# Mutations in a minibinder against a bacterial glycosyltransferase 2-like protein

The target is a bacterial glycosyltransferase 2-like domain-containing protein.

Target sequence: MLNNRFVFIMPCYNAADTIAQALLSVIAQSYTYWKILIRDDMSSDNTREIIDSIVKVFGLEEKISVVTNTEKKWEVRNILEMLKECDDEDIICRLDGDDWLTELDGLSILNSLYTVKKYDVIWTAHRWSFSDHNISGALPEGANPYTHPWVSSHFKTFRKRMINNVSEENFKNKDGEYFKRIGDQAIYLPVLHQSKGNWFYEPRVMYHYTIDMKNETFQSEDAIFQKEEAEYLRSRGYIE

Starting minibinder sequence: RTFAHRVRAEILRMMAEVVREYKDNEEKRREVARLYLEDWQEIRDLVKSGEIDSEEDVMELVRIFDRRVREKLEE

Structure prediction before any mutation:
Amino acid sequence: MLNNRFVFIMPCYNAADTIAQALLSVIAQSYTYWKILIRDDMSSDNTREIIDSIVKVFGLEEKISVVTNTEKKWEVRNILEMLKECDDEDIICRLDGDDWLTELDGLSILNSLYTVKKYDVIWTAHRWSFSDHNISGALPEGANPYTHPWVSSHFKTFRKRMINNVSEENFKNKDGEYFKRIGDQAIYLPVLHQSKGNWFYEPRVMYHYTIDMKNETFQSEDAIFQKEEAEYLRSRGYIE
Amino acid sequence: RTFAHRVRAEILRMMAEVVREYKDNEEKRREVARLYLEDWQEIRDLVKSGEIDSEEDVMELVRIFDRRVREKLEE
Repeated sequence: MLNNRFVFIMPCYNAADTIAQALLSVIAQSYTYWKILIRDDMSSDNTREIIDSIVKVFGLEEKISVVTNTEKKWEVRNILEMLKECDDEDIICRLDGDDWLTELDGLSILNSLYTVKKYDVIWTAHRWSFSDHNISGALPEGANPYTHPWVSSHFKTFRKRMINNVSEENFKNKDGEYFKRIGDQAIYLPVLHQSKGNWFYEPRVMYHYTIDMKNETFQSEDAIFQKEEAEYLRSRGYIE
Repeated sequence: RTFAHRVRAEILRMMAEVVREYKDNEEKRREVARLYLEDWQEIRDLVKSGEIDSEEDVMELVRIFDRRVREKLEE
């Protein structure tokens, strides 16, 4: 019963340490109707070599597509370009190259939810790399995604058509450039807005979020920039 | 790190050998992916906790886990 195609969007940069685990976690899924789109954003390590090796070894050239950029595009641009390759009925799955799926029946469960309940957006629980910590949770049907606390984190999925009518300005910062650091919120908040409350939080843990809590705010200049982008996005809201 | 990089390379090399043995069996190749993913996670956890802290200890564990995978796939 393979009703829905799941398309993984995987921007990656210098992910040699983790990309194999990310790919294997999709390959190992019990549900087999999936595709992976990878954008290697000018990696300087052997990320691309590892991807190519896995694709060749498993004979997955028709299901895993990888493009290495010739210029740095950053997360948002890479995601938007990959989305152009997707069909309107595809279920888009966000999987970062440093993370992996933890539930081998996860796509089968999501397929049932999307098919039977007809949700447009589903996200699940996750765990952090050293604990069972999870920041995902339910979002009330009438909530404004842009003002509600961030609870629609990993594992993020949505029907491709939810993003089709989102204008380009939604993905740009105050200077008119694509967001660089807040790609999760920059993509998912417009999707949640467009779903008109037809979303669902699945509390099953399906995603391993690679994070080092002791060093998460280690780069203070980058953390300040990320905070500034998030504040702009949240205060600006959705652009009709 | 260099030492994590070498562990990764060895695991991938061994996995490639095993996957090629099941070239004509997609279900078995998915099982290989699952088994190596489990071994990879266990090794990573041990290294991260500091319980295993030398390259030679990790490489020994990689070989033990690869043998476990091959045994599970055979019967």

All structures and outcomes below reflect how a predictive model sees the interface, and none comes from an experiment.

## Round 1: proline in place of Leu37

With proline in place of the binder's Leu37, predicted affinity falls sharply. The leucine, in helix 2, rests against target residues Gln21, Leu24 and Ser25, whereas the variant cannot be placed reliably on the target. Proline lacks a backbone amide hydrogen and probably distorts the helix as well as removing this packing. The starting design remains the baseline.

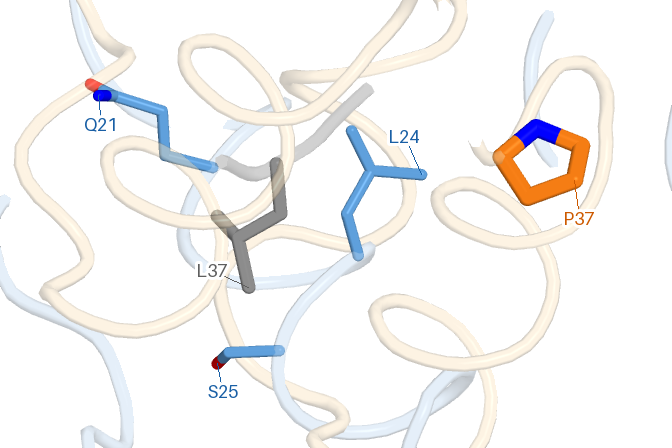
Proline in place of Leu37, overlaid on the earlier pose near target Gln21, Leu24 and Ser25, with the old side chain gray, the new one orange and target residues blue. These views use one predicted model apiece and draw its polar contacts as dashes; the text follows the consensus of the predictions, so the two can differ.

## Round 2: leucine in place of His5, asparagine in place of Leu37

Leucine in place of His5 and asparagine in place of Leu37 are together strongly disfavored by the calculation, and both are discarded. No dependable binding arrangement emerges. His5, in helix 1, only grazes target Asn46, so the likelier cause is the exchange of the well-packed Leu37 for a polar amide, although neither mutation is tested alone.

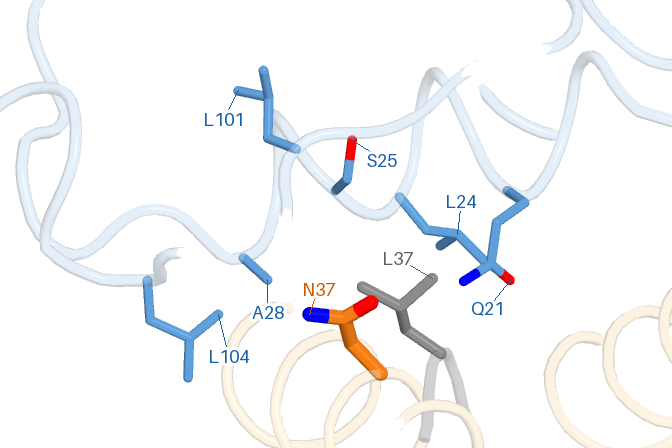
Asparagine in place of Leu37, with target Gln21, Leu24, Ser25 and Leu104.

## Round 3: glutamine in place of Arg30

The variant with glutamine in place of Arg30 is expected to be a much weaker binder and is set aside. The arginine, in helix 2, lies against target Thr32, and without it the binder's placement becomes uncertain. Its length or positive charge may matter, but this modest contact does not explain so large an effect.

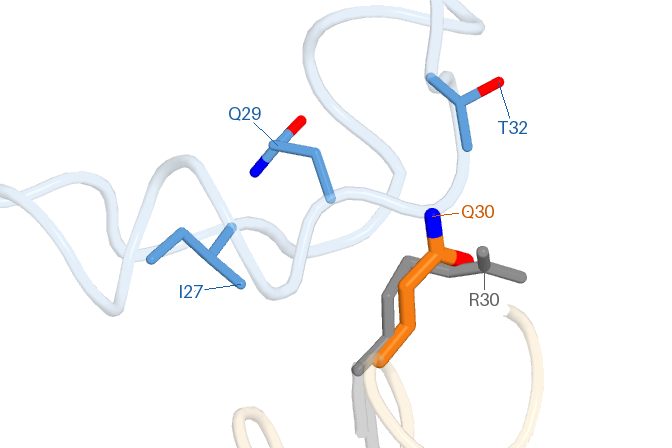
Glutamine in place of Arg30, with target Ile27, Gln29 and Thr32.

## Round 4: alanine in place of Val19, glutamine in place of Glu75

Alanine in place of Val19, combined with glutamine in place of Glu75, decreases predicted affinity, leaving the baseline unchanged. Val19, in helix 1, touches target Val57 and Phe58, while alanine reaches only Phe58. The binder also shifts: its Arg8 trades contacts at target Ala16 and Asp17 for packing and a hydrogen bond at Gln21, and its Arg1 meets target Lys214. Binder position 75 makes no lasting contact in either form, so reduced hydrophobic coverage at position 19 is the more plausible cause.

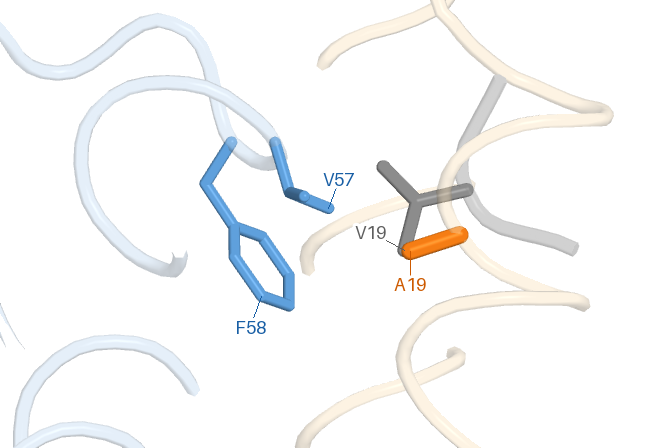
Alanine in place of Val19, with target Val57 and Phe58.

## Round 5: tyrosine in place of Arg29, isoleucine in place of Arg34, alanine in place of Leu37

Introducing tyrosine in place of Arg29, isoleucine in place of Arg34 and alanine in place of Leu37 is predicted to be very harmful, and none is retained. In the baseline, Arg29 brushes target Phe58 and Arg34 leans on target Leu104, but the variant yields no trustworthy complex. Alanine is probably too small to replace the packing of Leu37, though the other helix 2 mutations may contribute.

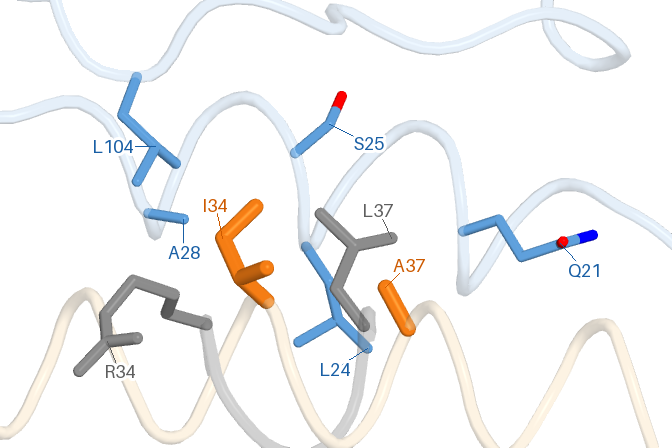
Alanine in place of Leu37 and isoleucine in place of Arg34, with target Gln21, Leu24, Ser25 and Leu104.

## Round 6: phenylalanine in place of Trp40

With phenylalanine in place of Trp40, predicted affinity rises, and this variant becomes the baseline. The tryptophan, in helix 2, both touches and hydrogen-bonds to target Gln21. Phenylalanine gives up that bond but keeps the packing and also reaches target Leu24. The smaller ring may fit this target helix more comfortably, even though binder Arg8 loses its hold on target Ala16.

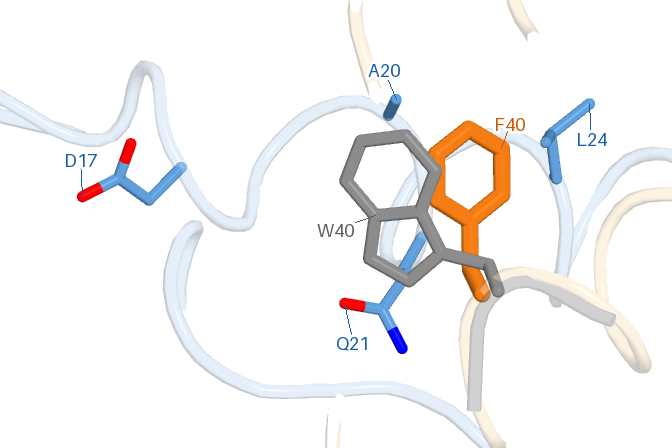
Phenylalanine in place of Trp40, with target Asp17, Ala20, Gln21 and Leu24.

## Round 7: valine in place of Glu10, methionine in place of Leu37, glutamate in place of Gln41

The combination of valine in place of Glu10, methionine in place of Leu37 and glutamate in place of Gln41 is favored by the calculation, and all three are carried forward. Gln41 only skims target Gln21, Trp100 and Arg127, whereas the negatively charged glutamate forms a salt bridge with Arg127. Methionine, hydrophobic and flexible, preserves the contacts with target Gln21, Leu24 and Ser25. Binder position 10 stays out of steady contact.

Elsewhere, binder His5 settles against target Asp17 and binder Arg29 engages target Phe58, while binder Phe40 and Arg44 lose their packing with target Leu24 and Trp100, respectively. The salt bridge is a reasonable explanation for the gain, but its contribution is not isolated.

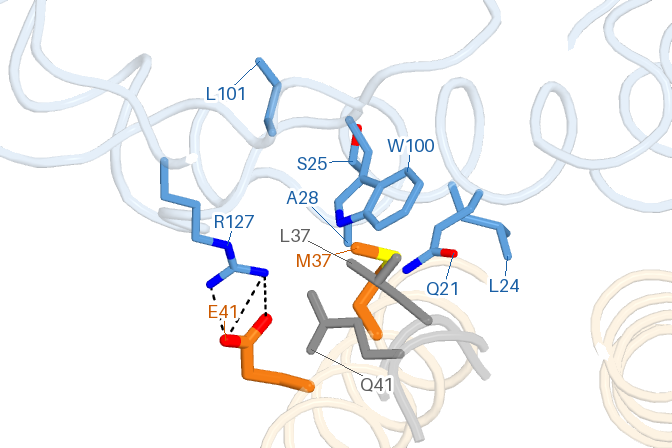
Methionine in place of Leu37 and glutamate in place of Gln41, with target Gln21, Leu24, Ser25, Trp100 and Arg127.

## Round 8: glycine in place of Arg30, glutamine in place of Met37, tyrosine in place of Phe40

With glycine in place of Arg30, glutamine in place of Met37 and tyrosine in place of Phe40, predicted affinity decreases steeply, so the baseline stands. The variant has no reliable placement. Glycine removes a side chain that lies against target Ala28 and Thr32 and may loosen helix 2, while the other mutations add polarity where the binder packs around target Gln21. The loss echoes earlier results at positions 30 and 37, and the effect of tyrosine cannot be separated.

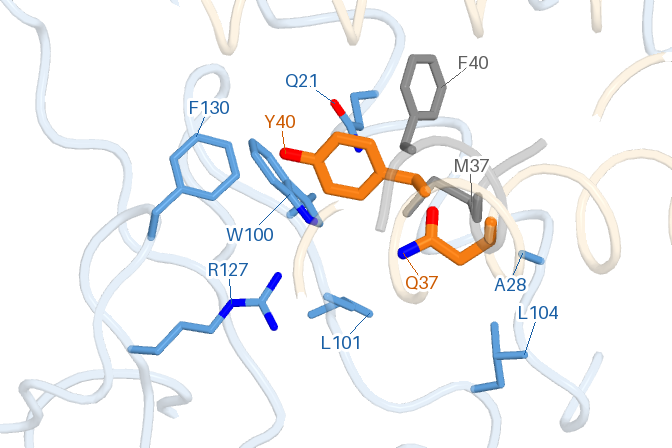
Glutamine in place of Met37 and tyrosine in place of Phe40, with target Gln21, Ala28, Trp100 and Leu104.

## Round 9: arginine in place of Asp45

Arginine in place of Asp45 is predicted to be harmless, but it offers no clear gain and is not kept. Neither side chain at this helix 2 position holds a contact with the target. A salt bridge appears between binder Arg34 and target Asp105 without noticeably changing the outcome.

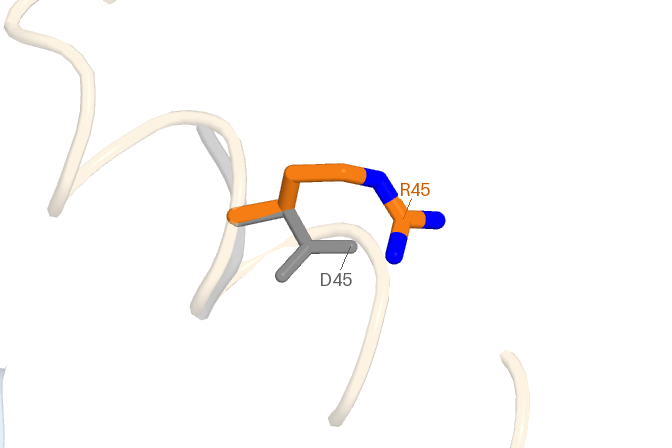
Arginine in place of Asp45, with no target residue near enough to draw.

## Round 10: lysine in place of Arg8, aspartate in place of Arg20, valine in place of Arg29

A design carrying lysine in place of Arg8, aspartate in place of Arg20 and valine in place of Arg29 is expected to be a weaker binder and is dropped. Valine still touches target Phe58, but its side chain cannot reproduce the arginine's hydrogen bond to that residue's backbone. Lysine bonds to target Gln21 instead of the Asp17 backbone, and aspartate loses a faint contact with target Val57. These changes apparently outweigh the rearranged packing of binder Leu12 and the contacts regained by binder Phe40 and Arg44.

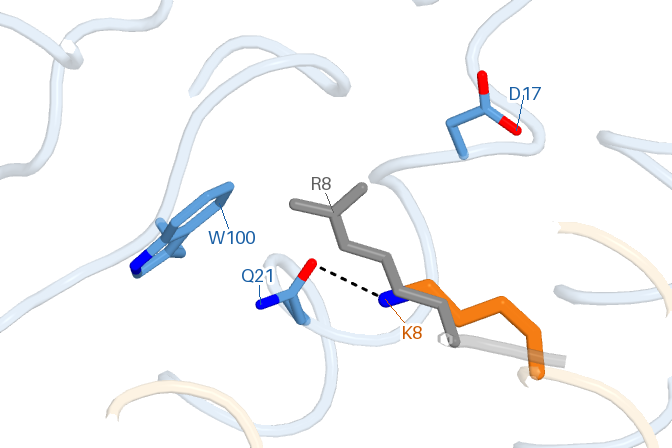
Lysine in place of Arg8, with target Asp17, Gln21 and Trp100.

## Round 11: serine in place of His5, leucine in place of Ala16

Serine in place of His5, together with leucine in place of Ala16, increases predicted affinity, and both enter the baseline. Each helix 1 position keeps its partner: serine touches and hydrogen-bonds to target Asp17, and leucine sits against target Val57. Binder Leu12 and Arg20 gain packing with target Ile54 and Val57, respectively, while binder Ala33 parts from target Ile27. The larger leucine may cover this hydrophobic surface more fully, although serine could share the credit.

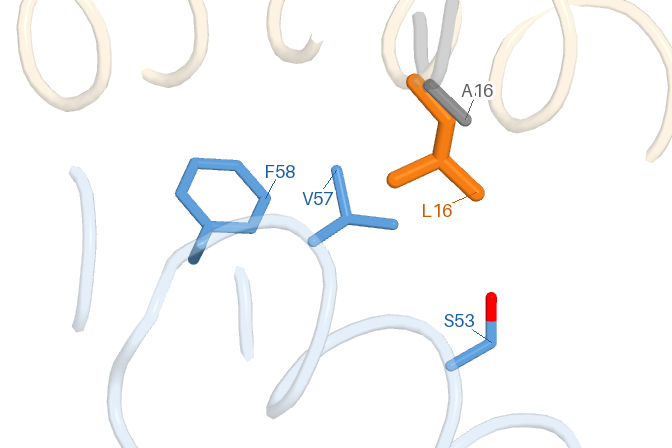
Leucine in place of Ala16, with target Ser53, Val57 and Phe58.

## Round 12: isoleucine in place of Val18

Isoleucine in place of Val18 leaves predicted affinity essentially unchanged and is not adopted. This helix 1 position has no persistent target partner with either residue. Added packing of binder Leu12 with target Ile50, and of binder Ala33 with target Ile27, brings no evident benefit.

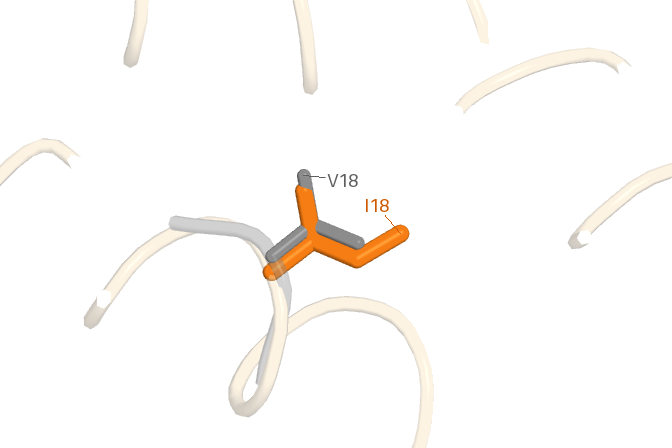
Isoleucine in place of Val18, with no target residue within drawing range.

## Round 13: arginine in place of Asp45, leucine in place of Met59

Arginine in place of Asp45 and leucine in place of Met59 are together neither favored nor disfavored by the calculation, and the baseline holds. Neither position, in helices 2 and 3 respectively, steadily engages the target before or after mutation. The only added contact is between binder Ala33 and target Ile27.

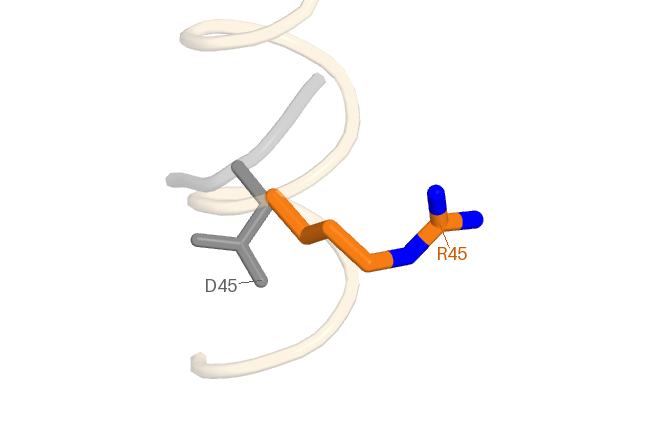
Arginine in place of Asp45, with no target residue close enough to show.

## Round 14: threonine in place of Ser54

With threonine in place of Ser54, predicted affinity stays about level, so serine is retained. This loop position has no stable target contact in either form. Binder Arg44 gains a hydrogen bond to the backbone of target Ser131, and binder Lys48 touches the same residue, but these contacts appear to add little.

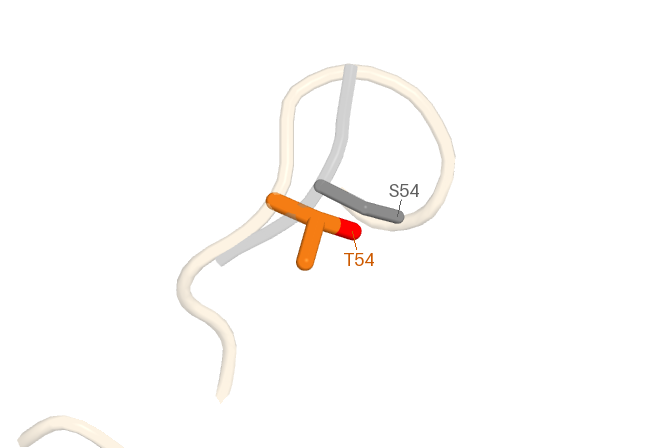
Threonine in place of Ser54, with no target residue near enough to appear.

## Round 15: proline in place of Lys23, lysine in place of Arg29, arginine in place of Asp45

Proline in place of Lys23, lysine in place of Arg29 and arginine in place of Asp45 are jointly predicted to be harmless, though not helpful enough to keep. Lys29 preserves both the packing and the backbone hydrogen bond with target Phe58, consistent with a long donor side chain being sufficient. Binder positions 23 and 45 remain without steady contacts, and proline is probably tolerated here because it falls in a loop.

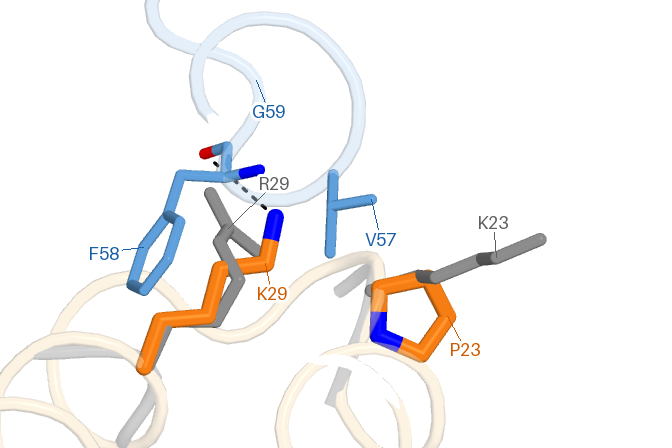
Lysine in place of Arg29 and proline in place of Lys23, with target Val57, Phe58 and Gly59.

## Final design

The best design is that of round 11, which carries Ser5, Val10, Leu16, Met37, Phe40 and Glu41. It is expected to be a much stronger binder than the starting design, and its interface is predicted with confidence.

Final sequence: RTFASRVRAVILRMMLEVVREYKDNEEKRREVARLYMEDFEEIRDLVKSGEIDSEEDVMELVRIFDRRVREKLEE

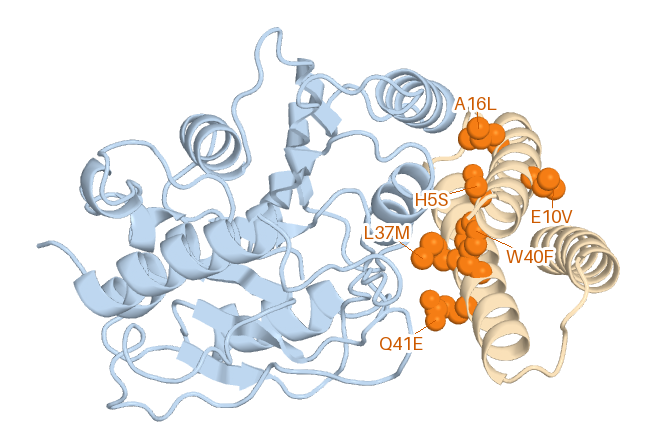
The final complex, with the target pale blue, the binder pale orange and side chains that differ from the start as orange spheres.

## What the predictions favor against this target

On binder helix 1, the predictions favor hydrophobic side chains at positions 12, 15, 16 and 19, covering target Ala20, Leu24, Ile54, Val57 and Phe58. Leucine at 16 and valine at 19 appear preferable to alanine, although each comparison includes another mutation. A hydrogen-bonding residue at position 5 suits target Asp17.

On helix 2, they favor leucine or methionine at 37 against target Gln21, Leu24 and Ser25, phenylalanine over tryptophan at 40, and arginine at 30. Arginine or lysine at 29 can reach the backbone of target Phe58. Binder Arg34, Glu41 and Lys48 supply charges complementary to target Asp105, Arg127 and Asp132, respectively. Binder Arg1 and Arg44 lie near like charges on target Lys214 and Arg127, but replacements are untested.

The changes to avoid are shortening Arg30 and placing proline, or probably any small or polar residue, at position 37, since every large predicted loss involves at least one of these. Mutations confined to positions without steady target contact make little predicted difference.